# Fitting a minibinder to an archaeal DUF371 protein

How can a small protein hold on to a surface made largely of loops, where aromatic rings lie among charged side chains and exposed backbone? Any polar group it covers gives up water and needs a new partner, while the rings call for nonpolar company. This is the problem posed by a site on the DUF371 domain-containing protein of a Thermoprotei archaeon.

Target sequence: MRTKSRIVVEELVARGHPNVQATHRTTFEITKETFLTPRGDCIIAVCASKGAADLSTAFKEAVKRDGTLIVIELHAGDLYEEIRAYGSKSLILTSPFSMVVRKSDYIDPRTIAIRANKAAADLKRELIDFLKDPRTVVRIVLKAFLEDY

Starting binder: MSVEYGGFRFFFDNDGGEYTLTFVRIKKNLSESEIKMTFELAEKFYDYLEENGLFEKIKTNEQLQKAFDEFLEKQ

Computed backbone of the complex, before any changes:
């Protein structure tokens, strides 16, 4: 039996913001918007280069499948965080504004991954503290792991 | 869930009992006073949703819009 795995990769950049709290227990969000208030406690980065709608066709096809493993990497300076989550055939991926990763299986147009092992509150506080600086650039790498058909 | 108001789209989310208010700017050329008033209203609406248990009940944008319209009538 011949089984092949493929990895489809999407990259984007975003920035820190003084109002990043990252205390939301079930989601995290990366937004193209430049504003953030403390009540947006799911948002970990602003000024993002992509929202859900901007994901490549290949990446959208990969994650619009139940059970696709999605690994999300956050790189800021020497700091690193890894989140594991899953795709769904029900993903919409039409928001031009932002991307949301959820521990739940709730889906709206911003949702790029569900059943995540980490939300905003689970991210290392050292990383979050660095993301409070608006000069911080975070590189976000999304990896979708496809199994054979 | 979201509503548009004052040149912004406001997202009022409830994911497993965890609430958020986030937003994106839609319109340019807003004055500082317009921005301030719009955000103050959105934060009051957040409190209204929380105080009245509406975060748990509202599931669609249409339901959220109705609640927002009712809230605005009381302001």
């Amino acid at each position: 039996m011949r089984t092949k795995s493929r990895i489809v990769v999407e990259e984007l950049v975003a920035r820190g913001h003084p109002n990043v709290q990252a205390t939301h227990r079930t989601t995290f969000e990366i937004t193209k918007e430049t504003f953030l208030t403390p009540r947006g406690d799911c948002i970990i980065a602003v000024c993002a280069s992509k929202g859900a709608a901007d994901l490549s066709t290949a990446f959208k096809e990969a994650v619009k499948r139940d059970g696709t493993l999605i690994v999300i990497e956050l790189h800021a300076g020497d700091l690193y965080e890894e989140i594991r989550a899953y795709g769904s055939k029900s993903l919409i991926l039409t928001s031009p504004f932002s991307m949301v990763v959820r521990k739940s299986d709730y889906i709206d147009p911003r949702t790029i991954a569900i059943r995540a092992n980490k939300a905003a509150a689970d991210l290392k506080r050292e990383l979050i503290d660095f993301l409070k600086d608006p000069r911080t650039v975070v590189r976000i790498v999304l990896k979708a792991f496809l199994e054979d058909y | 869930m979201s509503v548009e108001y004052g040149g912004f789209r406001f997202f009022f989310d409830n994911d497993g009992g965890e609430y958020t208010l986030t937003f994106v700017r839609i319109k340019k050329n807003l004055s500082e006073s317009e921005i301030k008033m719009t955000f103050e209203l959105a934060e009051k609406f957040y409190d209204y949703l929380e105080e009245n248990g509406l975060f748990e009940k509202i599931k669609t944008n249409e339901q959220l819009q109705k609640a927002f319209d009712e809230f605005l009538e009381k302001q």

All structures and binding effects described here come from computation, not from experiment.

The 75-residue binder meets the target with its second and third strands, the loop between them and its first helix. Each candidate makes replacements in the working design, the best one so far, and is compared with it. Replacements always refer to the binder.

## N14A and F39M

Binder loop residue N14 has no steady target contact, while F39, in the helix, rests against target T37. What happens with alanine and methionine?

Prediction: Computed affinity increases greatly, and this becomes the working design. A14 remains free of steady contacts, but M39 reaches target F35 as well as T37. Binder T20 also gains a hydrogen bond to the backbone of target D41, and binder I26 meets target F97. A flexible methionine may fit better than a rigid ring, though the two replacements are not separated.

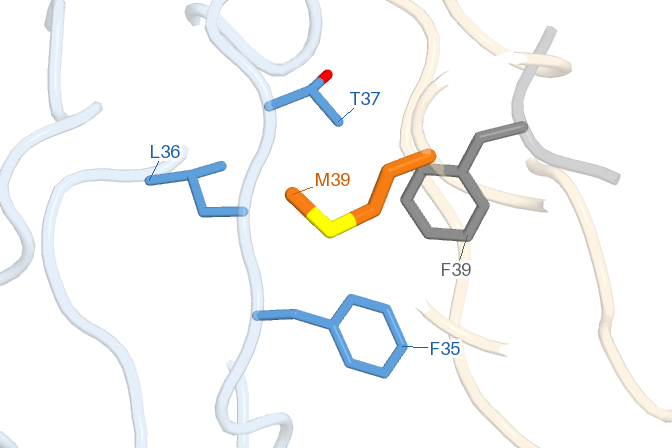
F39M near target F35, L36 and T37, with the old side chain gray, the new one orange and target residues blue. In every panel, a dashed line is a polar contact in that particular model; the text follows the consensus of the predictions, so the two can differ.

## R9K and E18S

Binder R9, on the second strand, makes no lasting target contact. Loop residue E18 lies against target H24 and R25, its backbone hydrogen-bonded to H24. How do lysine and serine compare?

Prediction: The pair is predicted to be beneficial and is carried forward. K9 also makes no lasting contact. S18 keeps the H24 bond and adds one to the backbone of target R25, suggesting that a short hydroxyl side chain suits this loop.

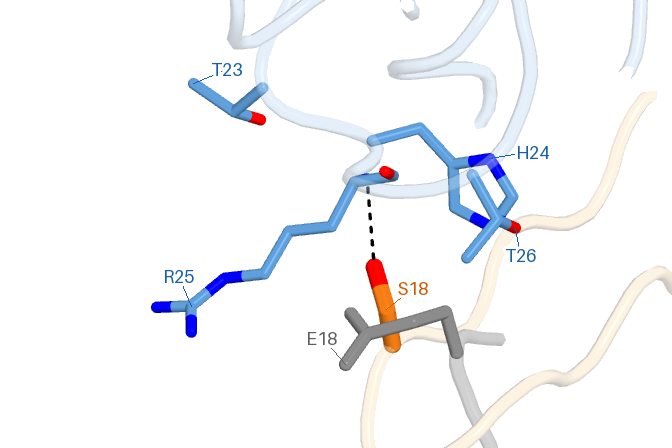
E18S beside target T23, H24, R25 and T26.

## F23M and I26E

On the binder's third strand, F23 touches target F35 and T37; just beyond it, I26 touches target F97. What follows from methionine and glutamate here?

Prediction: Predicted affinity is much lower, so the working design stands. M23 retains only F35, and E26 has no stable contact. Trading a nonpolar neighbor of F97 for a carboxylate that prefers water is a plausible cause.

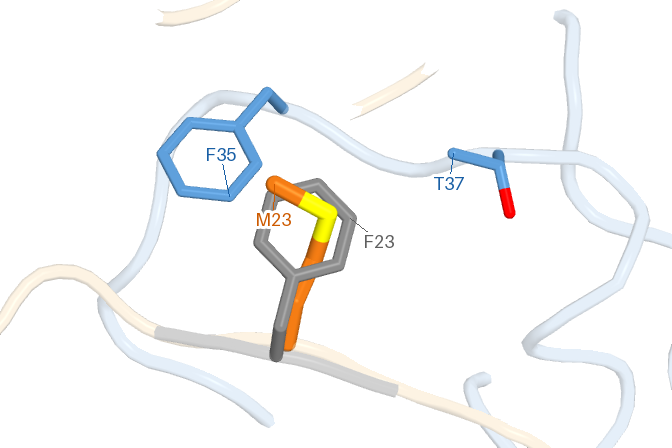
F23M with target F35 and T37.

## S18D and T20S

Binder S18 bonds to target H24 and R25. T20, on the third strand, nestles against target H24 and C42 and hydrogen-bonds to D41 and the R39 and D41 backbone. What do an added charge and a removed methyl group do?

Prediction: The calculation strongly disfavors this candidate, and it is dropped. D18 gains a salt bridge with target R25, but S20 loses the R39 backbone bond. Threonine's methyl group may help orient its hydroxyl, and the new ion pair may not repay the cost of shedding water.

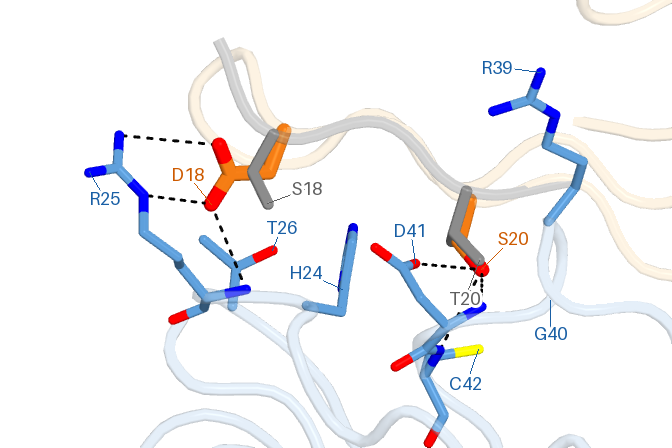
S18D and T20S with target H24, R25, R39, D41 and C42.

## I35P and E43D

In the binder helix, I35 contacts target F35, and E43 contacts target T37 and R39. How does the design respond to proline and a shorter acid?

Prediction: These replacements are expected to reduce affinity sharply and are not kept. P35 still meets F35, but D43 only grazes its partners, and binder S18 loses hold of target R25. Aspartate may be too short, and proline, lacking an amide hydrogen, may disturb the helix.

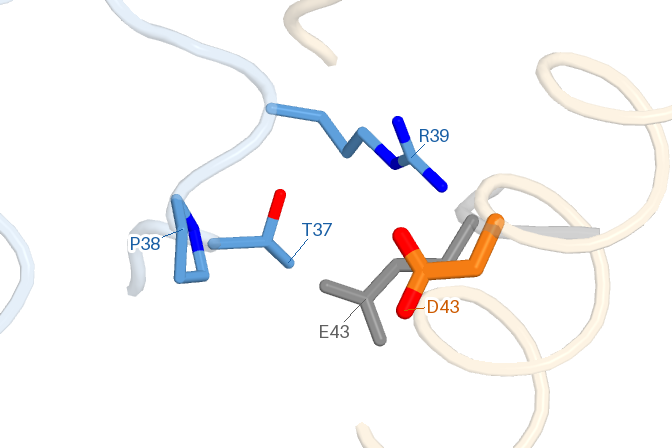
E43D near target T37, P38 and R39.

## F8E and F23Q

Binder F8, on the second strand, and F23 both touch target F35, with F23 also reaching T37. What if both become polar?

Prediction: Predicted affinity decreases steeply, and the candidate is set aside. No reliable binding arrangement emerges, so new contacts cannot be read. Target F35 probably needs nonpolar cover that glutamate and glutamine supply poorly.

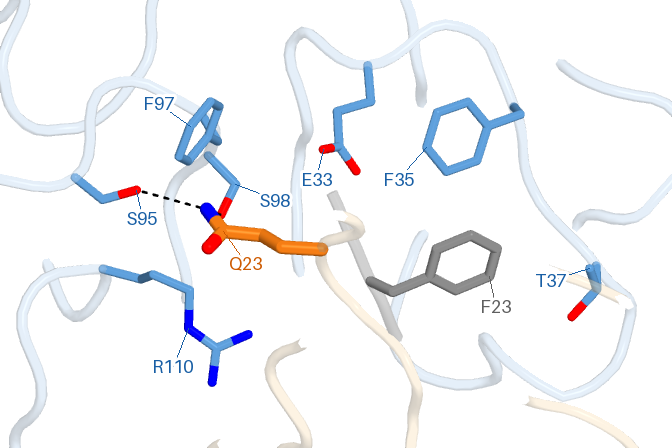
F23Q amid target E33, F35, T37 and F97.

## F11Q and R25I

Binder F11, on the second strand, lies against target R110. Binder R25, on the third, touches target F35 and holds E33 through a salt bridge and a backbone hydrogen bond. What comes of glutamine and isoleucine?

Prediction: The pair is predicted to be highly deleterious and is discarded. The binder's placement becomes uncertain. Isoleucine cannot form the salt bridge, and glutamine offers R110 no ring; either loss could matter.

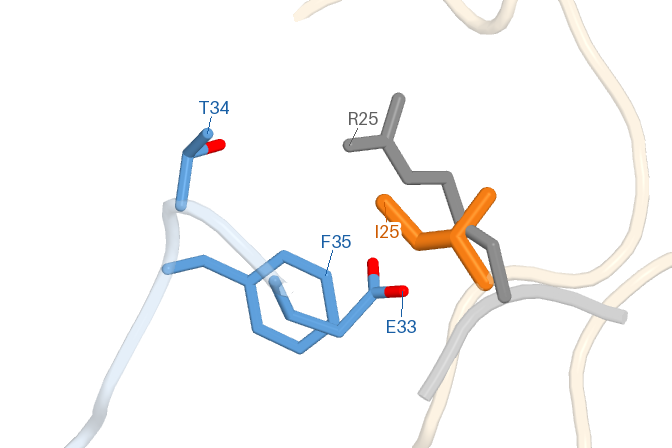
R25I next to target E33, T34 and F35.

## V24A and A42N

Third-strand V24 of the binder touches target E33 and F97, while helix residue A42 has no regular partner. What results from shrinking one and making the other polar?

Prediction: Predicted affinity is higher, giving a new working design. A24 keeps F97, and N42 hydrogen-bonds to target T37. Binder F11 now reaches target F97, and binder E43 bonds to target T37 and the R39 backbone, although binder F23 leaves T37. The smaller alanine may let the surfaces settle together, but asparagine could equally contribute.

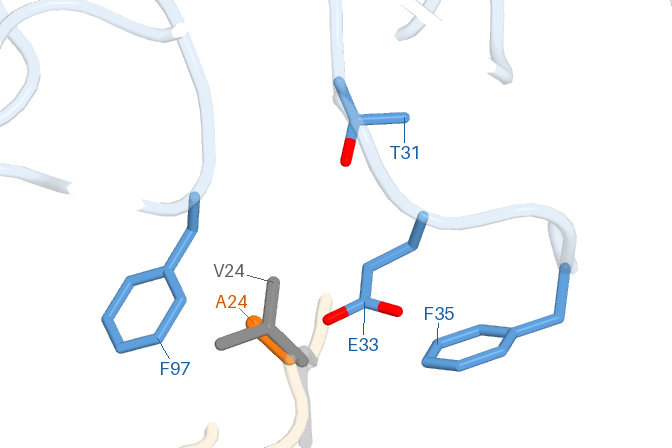
V24A among target T31, E33, F35 and F97.

## T20V and F23V

Binder T20 hydrogen-bonds into the target's R39–C42 loop, and F23 touches target F35. How does valine serve at both positions?

Prediction: Modelled affinity drops substantially, leaving the working design unchanged. V23 still touches F35. V20 sits against target H24, G40 and C42 without threonine's hydrogen bonds, and binder L21 loses its backbone bond to target R39. Valine resembles threonine in shape, so the missing hydroxyl is a likely factor.

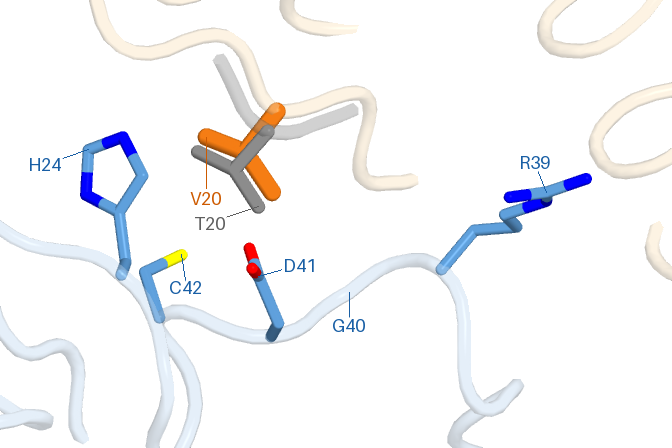
T20V with target H24 and R39 through C42.

## A24K and R25V

Binder A24 contacts target F97, and its neighbor R25 pairs with target E33. What happens when the positive charge moves one position back?

Prediction: The move is strongly disfavored by the calculation and is not adopted. K24 forms a salt bridge with target E29 but approaches the positive target R110. V25 keeps the backbone bond to E33 without the salt bridge, and binder F11 loses target F97. Crowding, repulsion and the lost ion pair may all contribute.

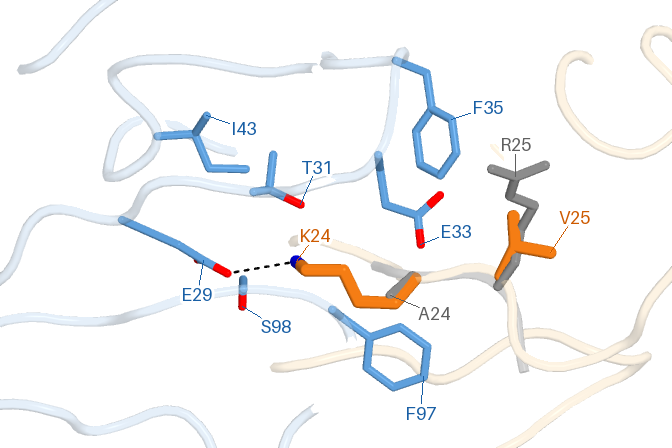
A24K and R25V near target E29, E33, F35 and F97.

## F11G and D15T

Binder F11 touches target F97 and R110. Loop residue D15 forms a salt bridge with target R102 and hydrogen bonds with target T26 and S104. What is the effect of glycine and threonine?

Prediction: A large decrease in predicted affinity rules this candidate out. The model cannot place it with confidence. Glycine removes the ring and may loosen the strand, while threonine has no charge to offer R102.

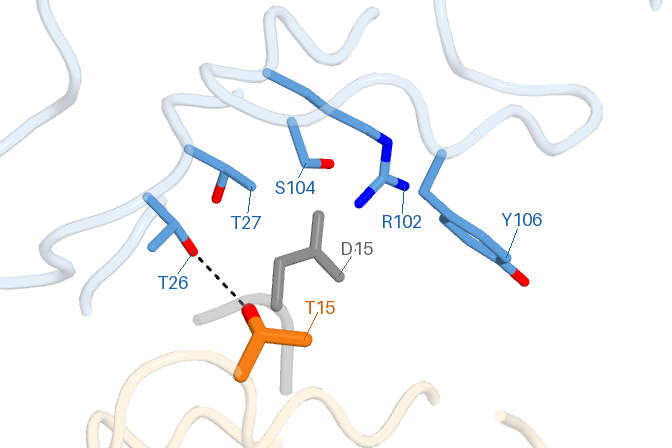
D15T facing target T26, R102 and S104.

## F11L and R25Y

Binder F11 adjoins target F97 and R110, and binder R25 spans target E33 and F35. How do leucine and tyrosine fare?

Prediction: They are expected to reduce affinity markedly, and neither is retained. The bound geometry is unresolved. Presumably leucine imitates a flat ring imperfectly, or tyrosine cannot replace the charge beside E33, or both.

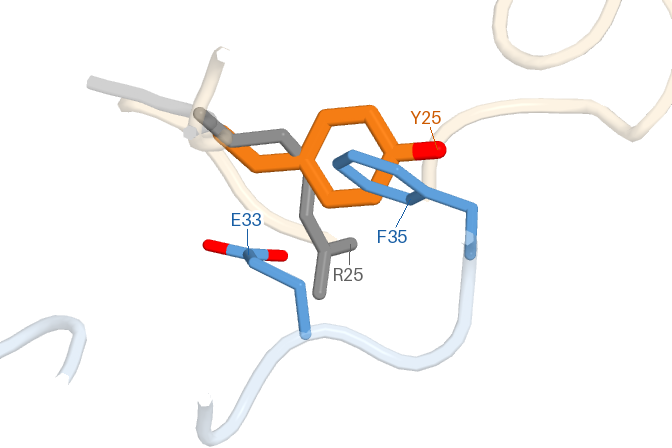
R25Y alongside target E33 and F35.

## L21E and R25T

On the third strand, binder L21 bonds backbone to backbone with target R39 and G40, while binder R25 engages target E33 and F35. What changes with glutamate and threonine?

Prediction: Predicted affinity is far lower, and the working design stays. E21 hydrogen-bonds to target T37 and touches R39, but the backbone pairing disappears. T25 hydrogen-bonds to E33 without a salt bridge or F35 contact, and binder S18 loses its bonds. The new side-chain bonds appear to be poor compensation.

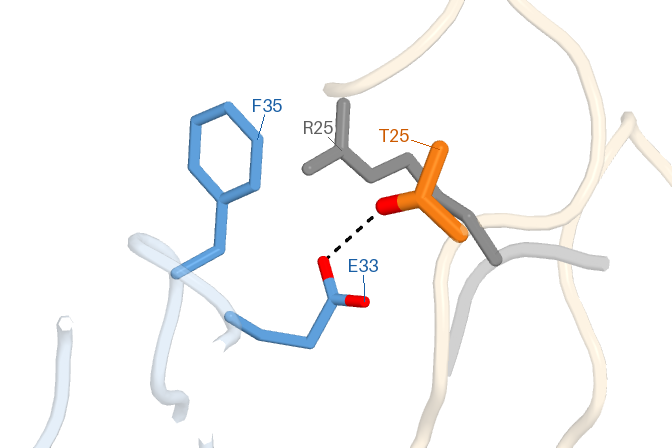
R25T opposite target E33 and F35.

## Y19F and I26Y

In the binder's loops, Y19 only brushes target H24 and D41, while I26 meets target F97. What does removing one hydroxyl and introducing a tyrosine elsewhere do?

Prediction: The pair is predicted to be deleterious and is left behind. F19 remains marginal and Y26 still meets F97, while binder R25 loses target F35. These small contact changes do not clearly explain the result.

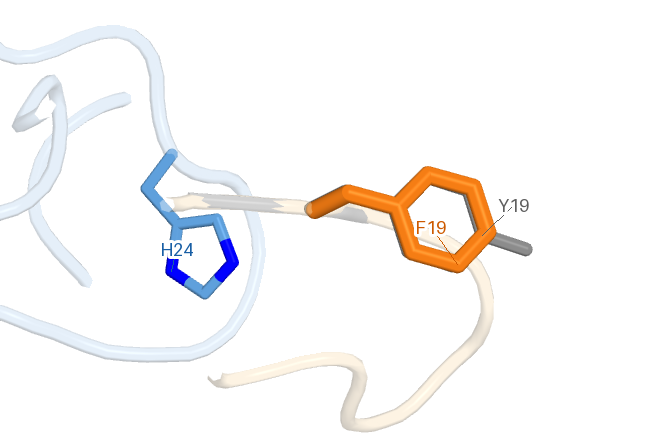
Y19F near target H24.

## F23M and E43M

Binder F23 touches target F35. Helix residue E43 lies against target T37 and R39, hydrogen-bonding to both. What happens with methionine at each?

Prediction: Predicted affinity increases, and this candidate becomes the working design. M23 keeps F35, while M43 stretches across target T37, P38 and R39. The glutamate's hydrogen bonds vanish, as does the bond from binder N42 to T37, so nonpolar contact may be worth more here. F23M also appeared with I26E, which now looks the likelier cause of that earlier loss, although the surrounding design differs.

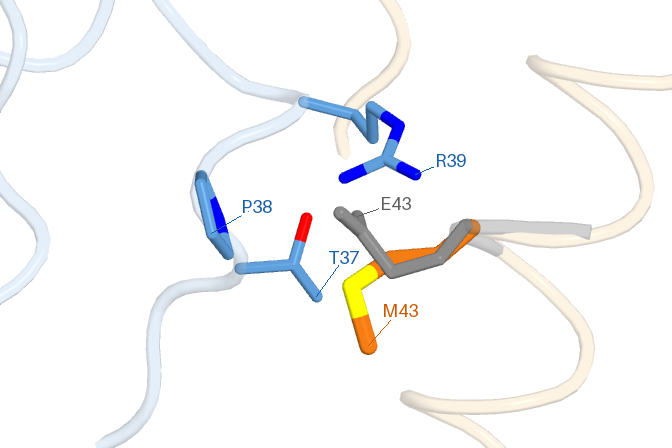
E43M with target T37, P38 and R39.

## F11M and M39E

Binder F11 contacts target F97 and R110, and helix residue M39 contacts target F35 and T37. How do methionine and glutamate compare?

Prediction: The calculation disfavors them, so they are not carried forward. M11 makes only glancing contact, and E39 keeps T37 but loses F35. Binder F8 picks up target F35, yet reduced coverage at the two replaced positions probably outweighs this.

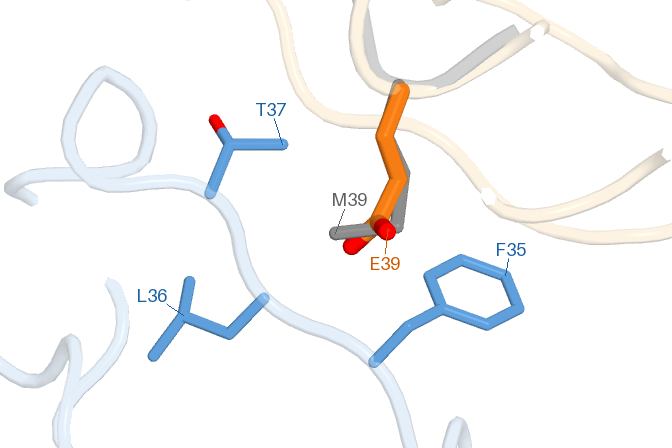
M39E beside target F35, L36 and T37.

## K9F and R25W

Binder K9 has no consistent target partner, whereas binder R25 holds target E33 and F35. What follows when both become aromatic?

Prediction: Computed affinity decreases greatly, and the working design is retained. No dependable model of the complex results. Tryptophan is bulky and cannot balance E33's charge, though F9 might also affect the binder's fold.

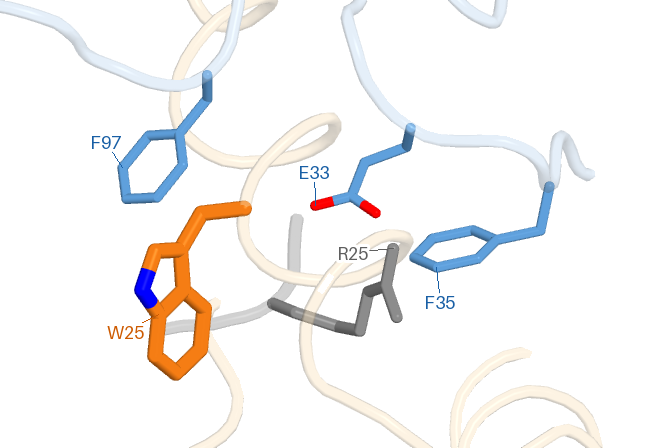
R25W laid onto the earlier design's pose, with target E33, F35 and F97.

## G17F and Y19I

In the binder loop, G17 makes a backbone hydrogen bond to target R25, and Y19 lightly touches target H24 and D41. What do phenylalanine and isoleucine bring?

Prediction: They are expected to reduce affinity and are not kept. F17 leans on target R25 without the backbone bond, and I19 stays peripheral. Binder D15 loses its links to target T26 and R102, suggesting that the loop changes shape, perhaps because glycine allows backbone angles that phenylalanine resists.

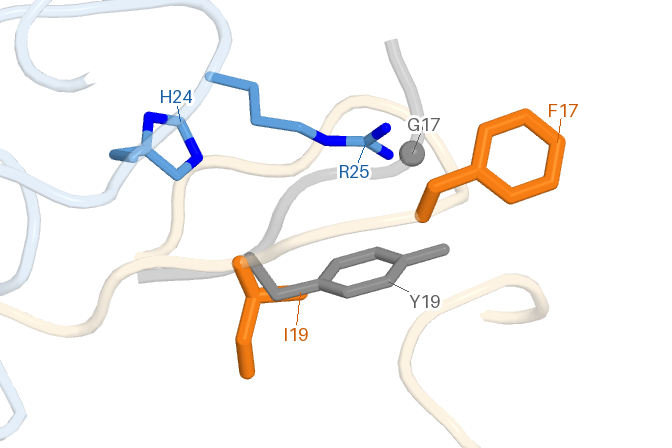
G17F and Y19I with target H24 and R25.

## The resulting design

The best design overall carries R9K, N14A, E18S, F23M, V24A, F39M, A42N and E43M. Its predicted affinity is much higher than that of the starting binder, and its interface is modelled with confidence.

Final binder: MSVEYGGFKFFFDADGGSYTLTMARIKKNLSESEIKMTMELNMKFYDYLEENGLFEKIKTNEQLQKAFDEFLEKQ

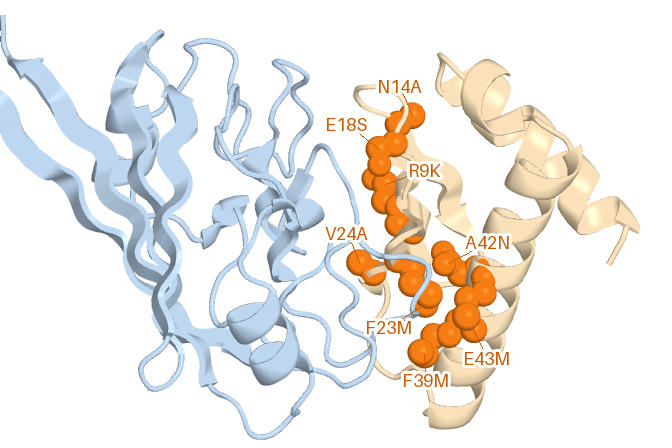
The whole final complex, with the target pale blue, the binder pale orange and side chains that differ from the start as orange spheres.

## What this target wants from a binder

Because replacements come in pairs, preferences at single positions are inferences.

Around target F35 and T37–R39, the predictions favor nonpolar side chains: binder I35 and flexible methionines at 39 and 43, with methionine or phenylalanine at 23. Beside target F97, they favor binder F11, which also meets target R110, a small residue at 24 and isoleucine at 26.

The target's exposed loop backbone appears to need well-placed hydrogen bonds. The favored arrangement has binder G17 and S18 against target H24–R25, with the hydroxyl of binder T20 and the backbone of L21 against target R39–D41.

The favored design also pairs charges: binder R25 with target E33, binder D13 with target R102 and R110, D15 with target R102, and D47 with target R39. Every candidate that replaces binder R25 has far lower predicted affinity.

The predictions argue against putting acids beside the target's aromatic rings, giving up binder F11 or R25, adding bulk at binder positions 17 or 24, placing proline in the helix, and trading hydrogen bonds to the target's backbone for a new side-chain interaction.